Mutations in a minibinder against a copper amine oxidase-like domain protein

The target was the copper amine oxidase-like N-terminal domain-containing protein from Omnitrophica bacterium.

Target sequence: MAVGSFVTAVLTPNPVYYTYGPGETVYIEGDTIILNNDQQVPVQTYVEQTATIADSAPEVDPEQVEWMPLGVFALVDDEDPDPTQVVQLTVSKEGILAGMYQNTTTDTTVPLEGMVEPETGKAVFKPAEKDYPLVETGLYNLIEDNAQALVFYDADTVQEKTLVRLDQPEDEEGVEGQ

Starting binder sequence: NKKKKIEELMKLLIEKLKEAEETGSPEAFNEFQAFFIIVVQAAEKDEDIDLEKVKKIFREFIRIYRKRR

Predicted complex (target, then binder):
């Protein structure tokens, strides 16, 4: 089953894409988050709400759930074309996110945990056993080539980033381009 | 027994990685990723599974994944 079909048929048929910036789904203005160009929420309150989603994942026996890979992504900002951060993500039919993070600069490799909120399609994940960095995006963002995201480093520090899909090795162009 | 099950899980994970490298097929990469999560979560709960070895396997997977065939 393809990941797009898994998302639409098993998780949610409602395509909600999260976009970040002025006039977008989520806009960070100083210490305030503006939602859908309307509601204002303190960043600290928003971070607490987002963390709650990530921590809402039920405990499951991983052998008892069906896991669908979402993909392997580079975590980049607009100014850094040399990605050293990689995220592998997988989702269950219950919306449980799991994966692994790698940073080749710091020689760091850590498990990821999180949850998709089915009603909103918000996908939230973080390093296992830690509160931060806390990453949010949309489930429908994650089935595309580029997923806008927010990364919270603490309750006061947030950055806009992009999860850029790394091509799977099925392409006929194959060998070149690395 | 538990120790034998763990050894079988690690062996199968390495076999799935090898199959993905040899075939280069999207299905093989997806099978590795799905099974990999099962092993990671087991390792987080069970000290008998060497999480550092699991992380090493992941680093090799990413190296293979980024390398075109």
């Amino acid at each position: 089953m393809a990941v797009g079909s898994f998302v639409t048929a098993v998780l949610t048929p409602n395509p909600v894409y999260y976009t970040y910036g002025p006039g977008e789904t989520v806009y960070i203005e100083g210490d305030t988050i503006i939602l859908n160009n309307d509601q204002q929420v303190p960043v600290q309150t928003y971070v607490e709400q987002t963390a709650t989603i990530a921590d809402s994942a039920p405990e499951v026996d991983p052998e008892q759930v069906e896991w669908m890979p979402l993909g392997v992504f580079a975590l980049v900002d607009d100014e850094d074309p040399d990605p050293t951060q990689v995220v592998q993500l997988t989702v269950s039919k219950e919306g449980i996110l799991a994966g692994m993070y790698q940073n080749t600069t710091t020689d760091t490799t850590v498990p990821l945990e999180g949850m998709v909120e089915p009603e909103t399609g918000k996908a939230v994940f973080k390093p296992a056993e830690k509160d931060y960095p806390l990453v949010e995006t949309g489930l429908y963002n994650l089935i595309e080539d580029n997923a806008q995201a927010l990364v919270f480093y603490d309750a006061d520090t947030v950055q806009e980033k992009t999860l850029v899909r790394l091509d799977q090795p099925e392409d006929e162009e194959g060998v070149e381009g690395q | 027994n538990k120790k034998k099950k763990i050894e079988e899980l690690m062996k199968l994970l390495i076999e799935k990685l090898k199959e993905a490298e040899e075939t280069g097929s999207p299905e093989a990469f997806n099978e590795f990723q799905a099974f990999f999560i099962i092993v990671v979560q087991a390792a987080e709960k069970d000290e008998d599974i060497d999480l550092e070895k699991v992380k090493k396997i992941f680093r090799e997977f990413i190296r293979i994944y980024r390398k075109r065939r």

All structures here were predicted, and each binding outcome was computed from them rather than measured.

The p.Tyr65Trp variant's predicted affinity sank far below that of the starting design. Tyr65, in the binder's third helix, had rested against target Val72, Leu166, Asp167 and Gln168 and hydrogen-bonded to the Leu166 backbone. With tryptophan there, the binder could not be placed reliably on the target. The larger ring may not fit, or the tyrosine hydroxyl may matter.

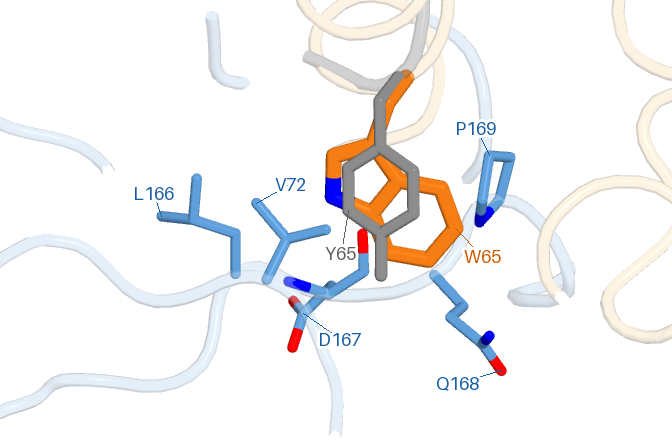
The p.Tyr65Trp variant laid onto the earlier pose, with the old side chain gray, the new one orange and target Val72 and Leu166 to Pro169 blue. Dashes in these pictures mark polar contacts in a single prediction; the text counts only contacts that most of the models share.

The complex with p.Glu44Asp/p.Phe58Tyr/p.Arg59Gln/p.Tyr65Leu was modelled as much less tight than the starting one. In the binder's third helix, Leu65 kept target Val72 and Asp167 but lost Leu166 and Gln168, Tyr58 added target Gln102 and Thr109, and Gln59 preserved the hydrogen bond to Thr109. In its second helix, Asp44 left target Pro111 and traded one acidic neighbour, Glu113, for another, Glu129. The shorter side chains at 44 and 65 are plausible causes, though neither was isolated.

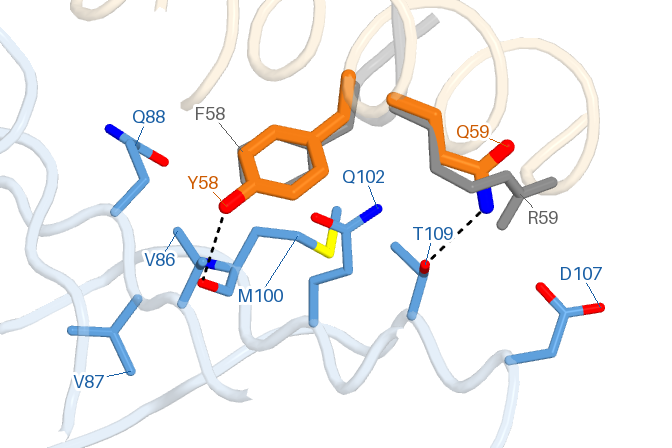
The p.Phe58Tyr/p.Arg59Gln mutations beside target Gln88, Met100, Gln102 and Thr109.

The mutations p.Phe29Glu/p.Arg59Tyr/p.Phe61Pro/p.Arg66Glu made a far looser predicted binder than the start. The original residues had touched target Pro169, Thr109, Val72 and Leu166, respectively, and the variant gave no dependable pose. Proline may have disturbed the third helix, and added glutamates would seem ill suited to this acidic target.

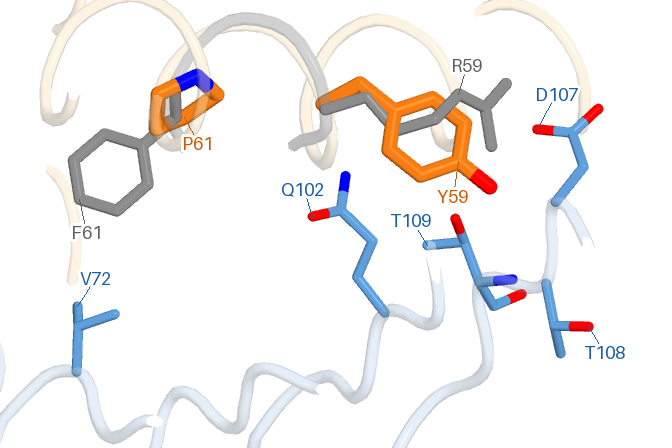
The p.Arg59Tyr/p.Phe61Pro mutations laid onto the earlier pose near target Val72, Gln102 and Thr109.

With p.Ile37Val, the binder was expected to bind better than the start, and this became the best design so far. Binder Ile37, in the second helix, had sat against target Trp67, Thr90, Ala98 and Gly99, and valine kept all but Gly99. Meanwhile, contact with target Val72 passed from binder Phe61 to Ile62. A side chain one carbon smaller, still branched and hydrophobic, may let the helices settle more comfortably on the target's strands.

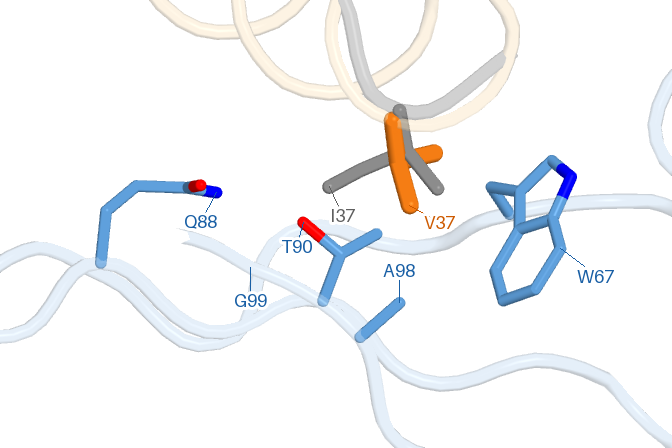
The p.Ile37Val mutation among target Trp67, Thr90, Ala98 and Gly99.

The p.Arg66Leu variant's computed affinity stayed about level with the best design so far, and it was not kept. Arg66, near the binder's C terminus, had hydrogen-bonded to the backbone of target Pro83 and leaned on Leu166. Leucine simply lay against Pro83 while binder Arg69 took over Leu166, which may have compensated.

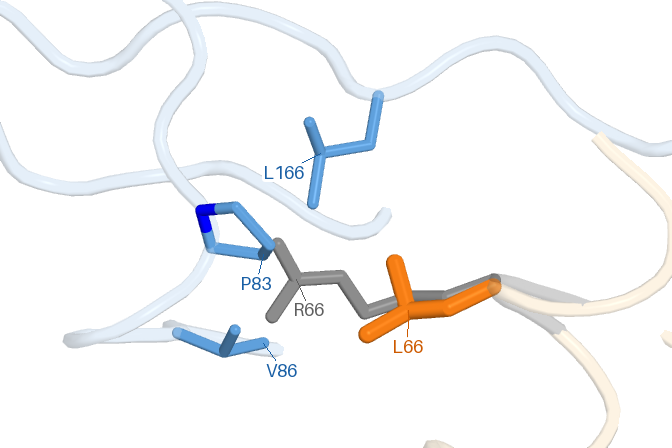
The p.Arg66Leu mutation beside target Pro83, Val86 and Leu166.

The p.Ala34Thr complex was predicted to be about as tight as that of the best design so far, so alanine stayed. Both residues, in the binder's second helix, touched target Pro69, suggesting room for a small branch. Binder Lys45 gained a salt bridge to target Glu59, while binder Ile62 lost target Val72.

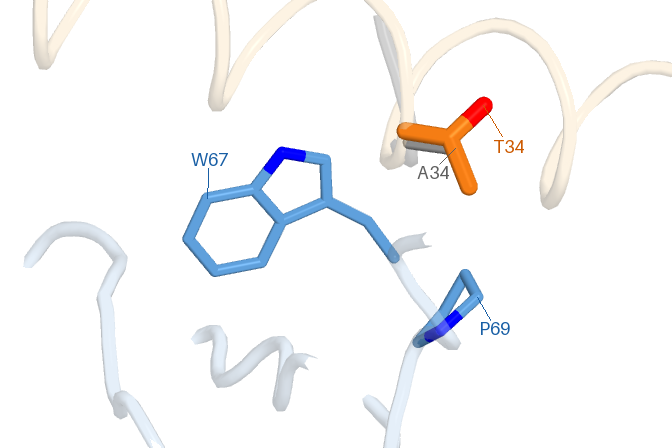
The p.Ala34Thr mutation beside target Trp67 and Pro69.

Introducing p.Ala34Phe/p.Val37Thr/p.Phe58Ile/p.Ile62Met made the modelled binder far looser than the best design so far. Binder Ala34 had faced target Pro69, Val37 the patch around target Trp67, Phe58 target Gln88 and Met100, and Ile62 target Val72 and Val86. No trustworthy complex emerged, so crowding at 34, polarity at 37 and the missing ring at 58 remain only possible explanations.

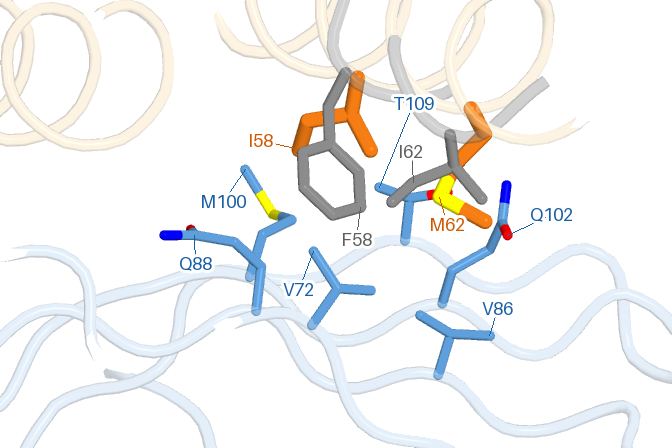
The p.Phe58Ile/p.Ile62Met mutations laid onto the earlier pose near target Val72, Val86, Gln88 and Met100.

With p.Lys5Arg/p.Pro26Lys/p.Ala34Val/p.Glu44Val, the binder was expected to bind about as well as the best design so far, which was retained. Binder Val44 kept target Pro111 without placing a negative charge near Glu113, and binder Val34 added target Trp67. Arg5, in the binder's first helix, preserved the salt bridge to target Glu63, and binder Lys26 only grazed target Gln168. Losses may have cancelled any gain, since binder Phe29, Asn30 and Ile38 gave up interactions with target Pro169, Gln168 and Trp67, respectively.

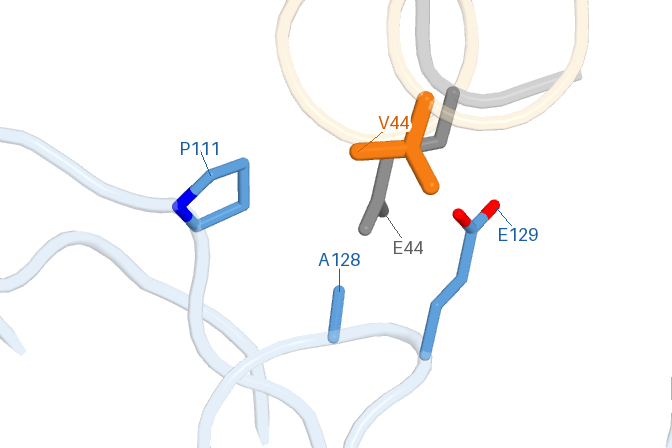
The p.Glu44Val mutation near target Pro111, Ala128 and Glu129.

The predicted affinity of p.Pro26Arg remained roughly level with the best design so far, and it was not carried forward. Pro26, at the start of the binder's second helix, had only brushed target Gln168 and Pro169. Arginine lay along Gln168 and formed a salt bridge with target Asp171, but such a peripheral ion pair may be worth little in water.

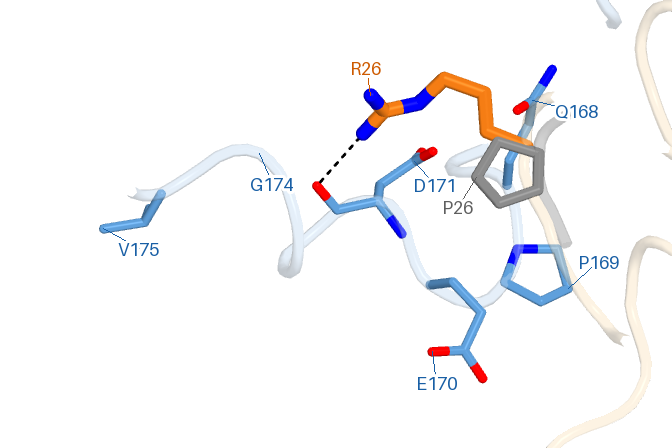
The p.Pro26Arg mutation beside target Gln168, Pro169, Glu170 and Asp171.

The complex with p.Ala34Thr/p.Gln41Arg/p.Ala42Leu/p.Glu44Leu was modelled as tighter than that of the best design so far, and all these second-helix mutations were carried forward. Binder Leu44 removed the like charge near target Glu113 and covered Pro111 and Ala128. Binder Leu42 reached target Pro62 and Glu63, where alanine had made no lasting contact. Binder Arg41 added target Ala98 to Pro62 and Trp67, and binder Thr34 touched target Trp67 as well as Pro69. Broader packing and less repulsion probably helped, but the credit cannot be divided, and Thr34 alone had been neutral.

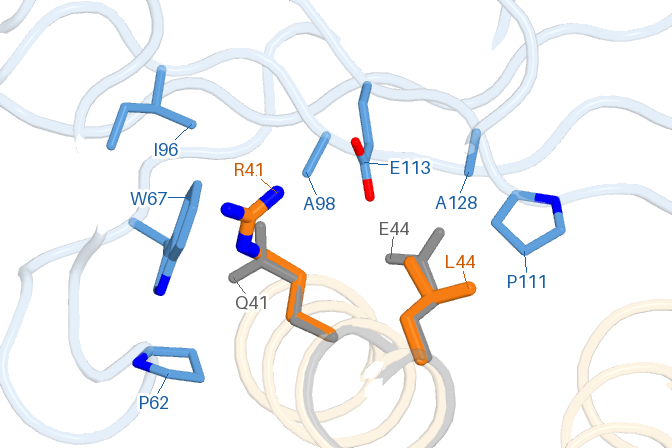
The p.Gln41Arg/p.Glu44Leu mutations among target Pro62, Trp67, Ala98, Pro111, Glu113 and Ala128.

The mutations p.Leu44Phe/p.Phe61Val/p.Ile62Tyr/p.Tyr65Met gave a much looser predicted binder than this new best design, with no reliable pose. Binder Leu44 had covered target Pro111 and Ala128, while binder Phe61 had skimmed target Val72 and binder Ile62 had met target Val86. Losing binder Tyr65 is a reasonable suspect, since methionine has neither its ring nor its hydroxyl, but added bulk at 44 or 62 could also be responsible.

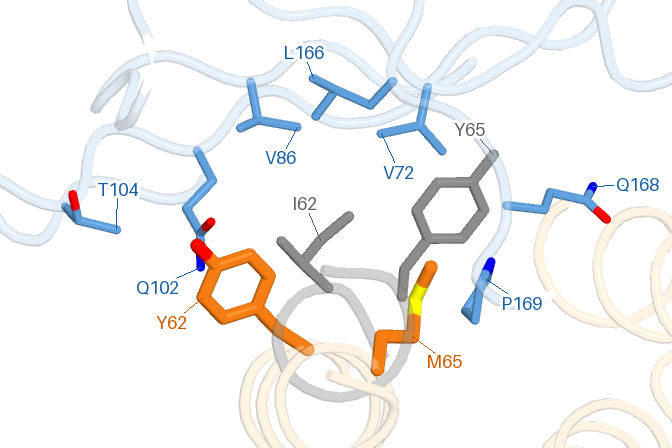
The p.Ile62Tyr/p.Tyr65Met mutations laid onto the earlier pose near target Val72, Val86, Leu166 and Gln168.

With p.Ser25Ala/p.Gln33Arg/p.Lys55Gly/p.Arg66Trp, the binder was expected to bind far worse than the best design so far. Binder Arg33 stayed against target Pro69 and Gln88 but lacked glutamine's hydrogen bond to Gln88. Binder Gly55 lost lysine's bond to the target Thr109 backbone, and binder Trp66 gained target Val86 but lost a salt bridge to Asp82 and the bond to Pro83. Binder loop position 25 remained clear of the target. The lost polar interactions, together with a flexible glycine in the third helix, could explain the drop.

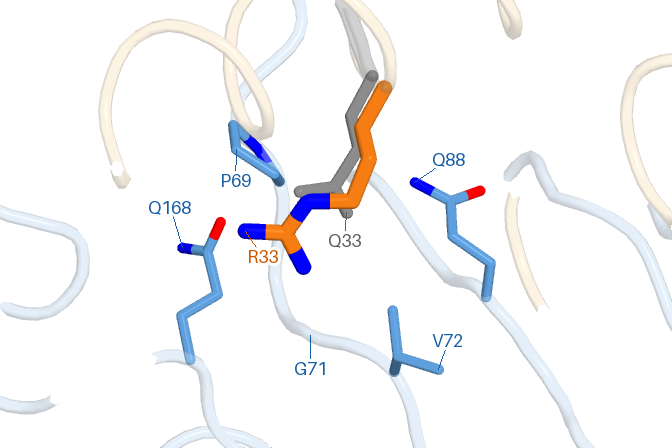
The p.Gln33Arg mutation among target Pro69, Val72, Gln88 and Gln168.

The computed affinity of p.Phe36Met/p.Ile38Val/p.Leu51Ala/p.Ile62Tyr fell far below the best design so far. Binder Val38 kept target Pro62 but lost Glu63 and Trp67, and binder Ala51 no longer reached target Pro111. Binder Met36 still met target Met100, while binder Tyr62 spread from target Val86 onto Val72 and Leu166. Trimming the hydrophobic side chains may have left gaps that the tyrosine's wider reach could not offset.

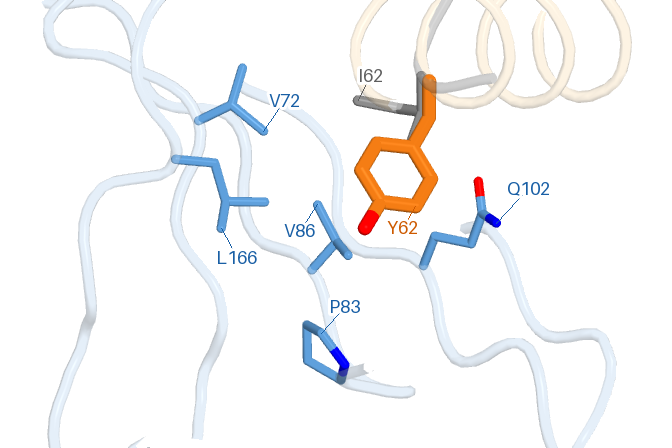
The p.Ile62Tyr mutation among target Val72, Val86, Gln102 and Leu166.

The complex with p.Asn30Ser/p.Arg41Tyr/p.Phe58Leu/p.Arg66Phe was predicted to be far less tight than that of the best design so far. Binder Asn30 had touched target Pro69, and binder Phe58 target Gln88 and Met100, while the arginines had engaged the target around Trp67 and Asp82. The new pose was too uncertain to interpret, though shedding positive charge against an acidic target may have contributed.

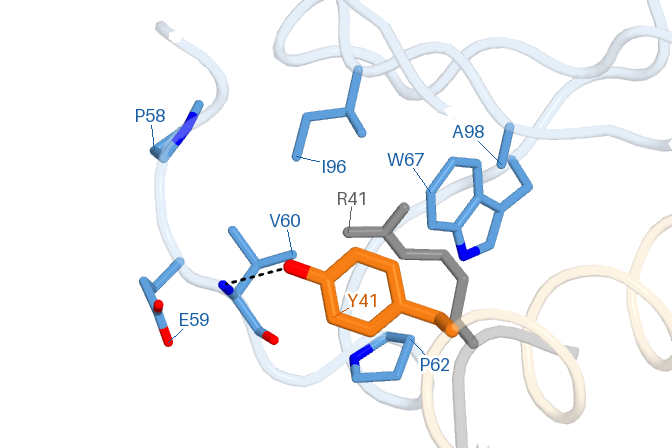
The p.Arg41Tyr mutation near target Pro62, Trp67, Ile96 and Ala98.

The p.Phe36Leu mutation left the modelled binder neither clearly tighter nor looser than the best design so far, and was not kept. Phe36, in the binder's second helix, had pressed on target Met100, whereas leucine only grazed Met100 and Gln88. Binder Phe58 gained target Thr109, and binder Thr34 lost target Trp67 and Pro69. The ring at 36 therefore seemed dispensable.

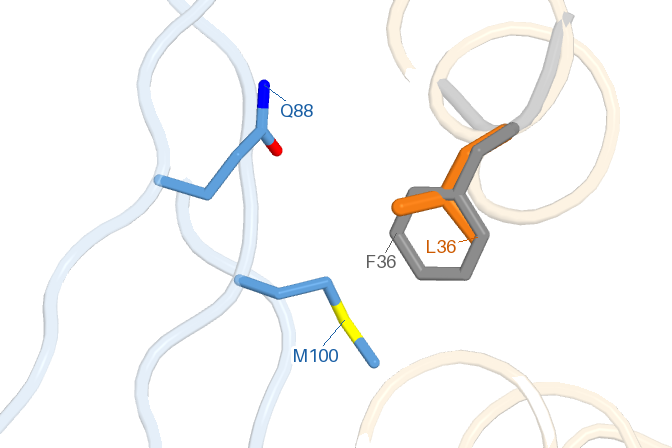
The p.Phe36Leu mutation beside target Gln88 and Met100.

With p.Gly24Phe, the binder was expected to bind about equally well, leaving the best design so far unchanged. This binder loop glycine had scarcely reached target Glu170, and phenylalanine settled against Pro169. Binder Thr34 and Arg41 both lost target Trp67, so a gain at the rim may have been paid for nearer the centre.

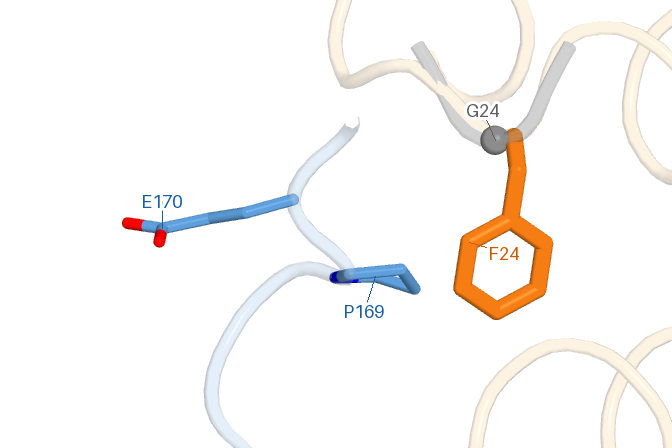
The p.Gly24Phe mutation beside target Pro169 and Glu170.

The predicted affinity of p.Lys45Tyr/p.Lys55Gln/p.Phe61Trp/p.Arg66Trp dropped far below the best design so far. Binder Tyr45 lost a faint contact with target Glu59, while binder Gln55 preserved lysine's interactions with target Thr109. Binder Trp61 lodged against target Val72 and Gln88, and binder Trp66 again forfeited the polar links to target Asp82 and Pro83. Binder Gln33 and Tyr65 also lost their hydrogen bonds to target Gln88 and Leu166, perhaps displaced by the bulky rings.

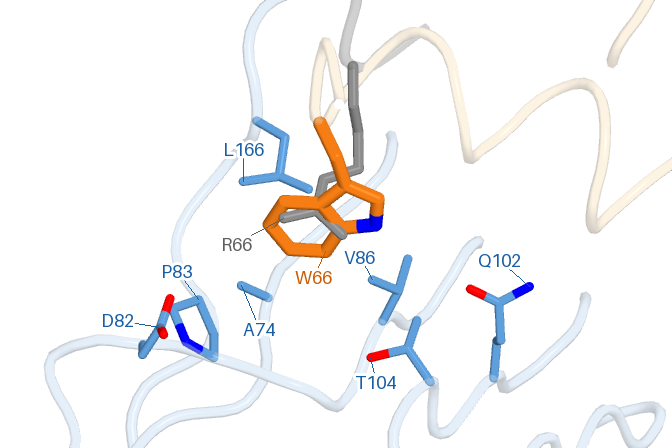
The p.Arg66Trp mutation among target Asp82, Pro83, Val86 and Leu166.

The p.Ile64Pro complex was computed to be about as tight as that of the best design so far, and the mutation was not adopted. Isoleucine, in the binder's third helix, had made no steady contact, whereas proline touched target Pro169. Binder Gln33 and Tyr65 lost the same hydrogen bonds as in the preceding variant, so those losses need not be ruinous. Compensation may have come from a backbone bond between binder Gly24 and target Gln168, and from binder Phe61 and Ile62 closing on target Val72.

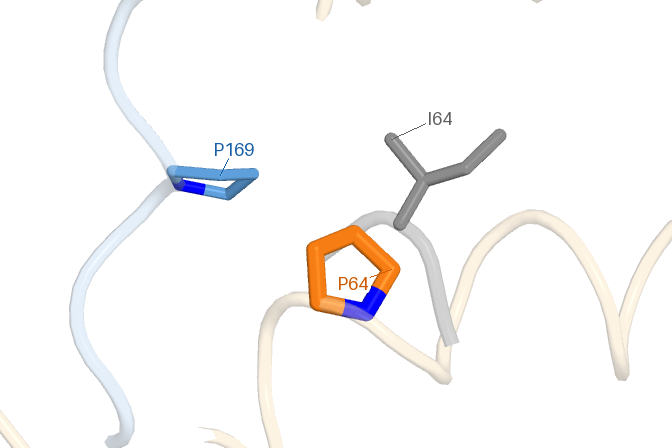
The p.Ile64Pro mutation beside target Pro169.

The best design overall was p.Ala34Thr/p.Ile37Val/p.Gln41Arg/p.Ala42Leu/p.Glu44Leu, which was predicted to bind better than the start and had a confidently modelled interface.

Final binder sequence: NKKKKIEELMKLLIEKLKEAEETGSPEAFNEFQTFFVIVVRLALKDEDIDLEKVKKIFREFIRIYRKRR

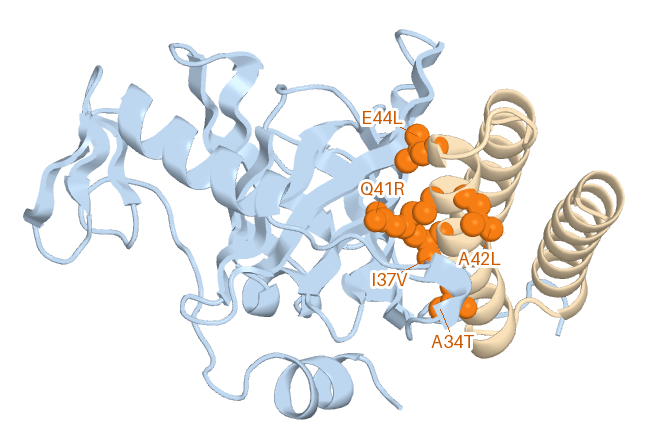
The whole final complex, with the target pale blue, the binder pale orange and the side chains that differ from the start as orange spheres.

The predictions favored a binder whose second helix laid closely fitting, largely nonpolar side chains across target Pro62, Trp67, Ala98, Met100 and Pro111. Valine at binder position 37 was the only improvement isolated by a single mutation. Leucines at 42 and 44, arginine at 41 and threonine at 34 were favored as a group, which widened the packing and removed an acid beside target Glu113. Binder Ile38, Val40 and Leu51 completed that hydrophobic surface, and binder Gln33 supplied a hydrogen bond to target Gln88.

On the binder's third helix, the predictions favored keeping tyrosine at 65, against target Val72 and Leu166 to Gln168. Binder Phe58 and Ile62 also looked worth preserving, although they were only changed alongside other residues. Binder Lys55 and Arg59 offered hydrogen bonds to target Thr109, and binder Arg66 paired with target Asp82, though leucine had been tolerated at 66 in an earlier design. New contacts from binder positions 24, 26 and 64 brought no predicted gain. The changes to avoid were replacing Tyr65 and, less certainly, combinations that shrank hydrophobic contacts, added acidic residues or crowded the third helix with larger rings.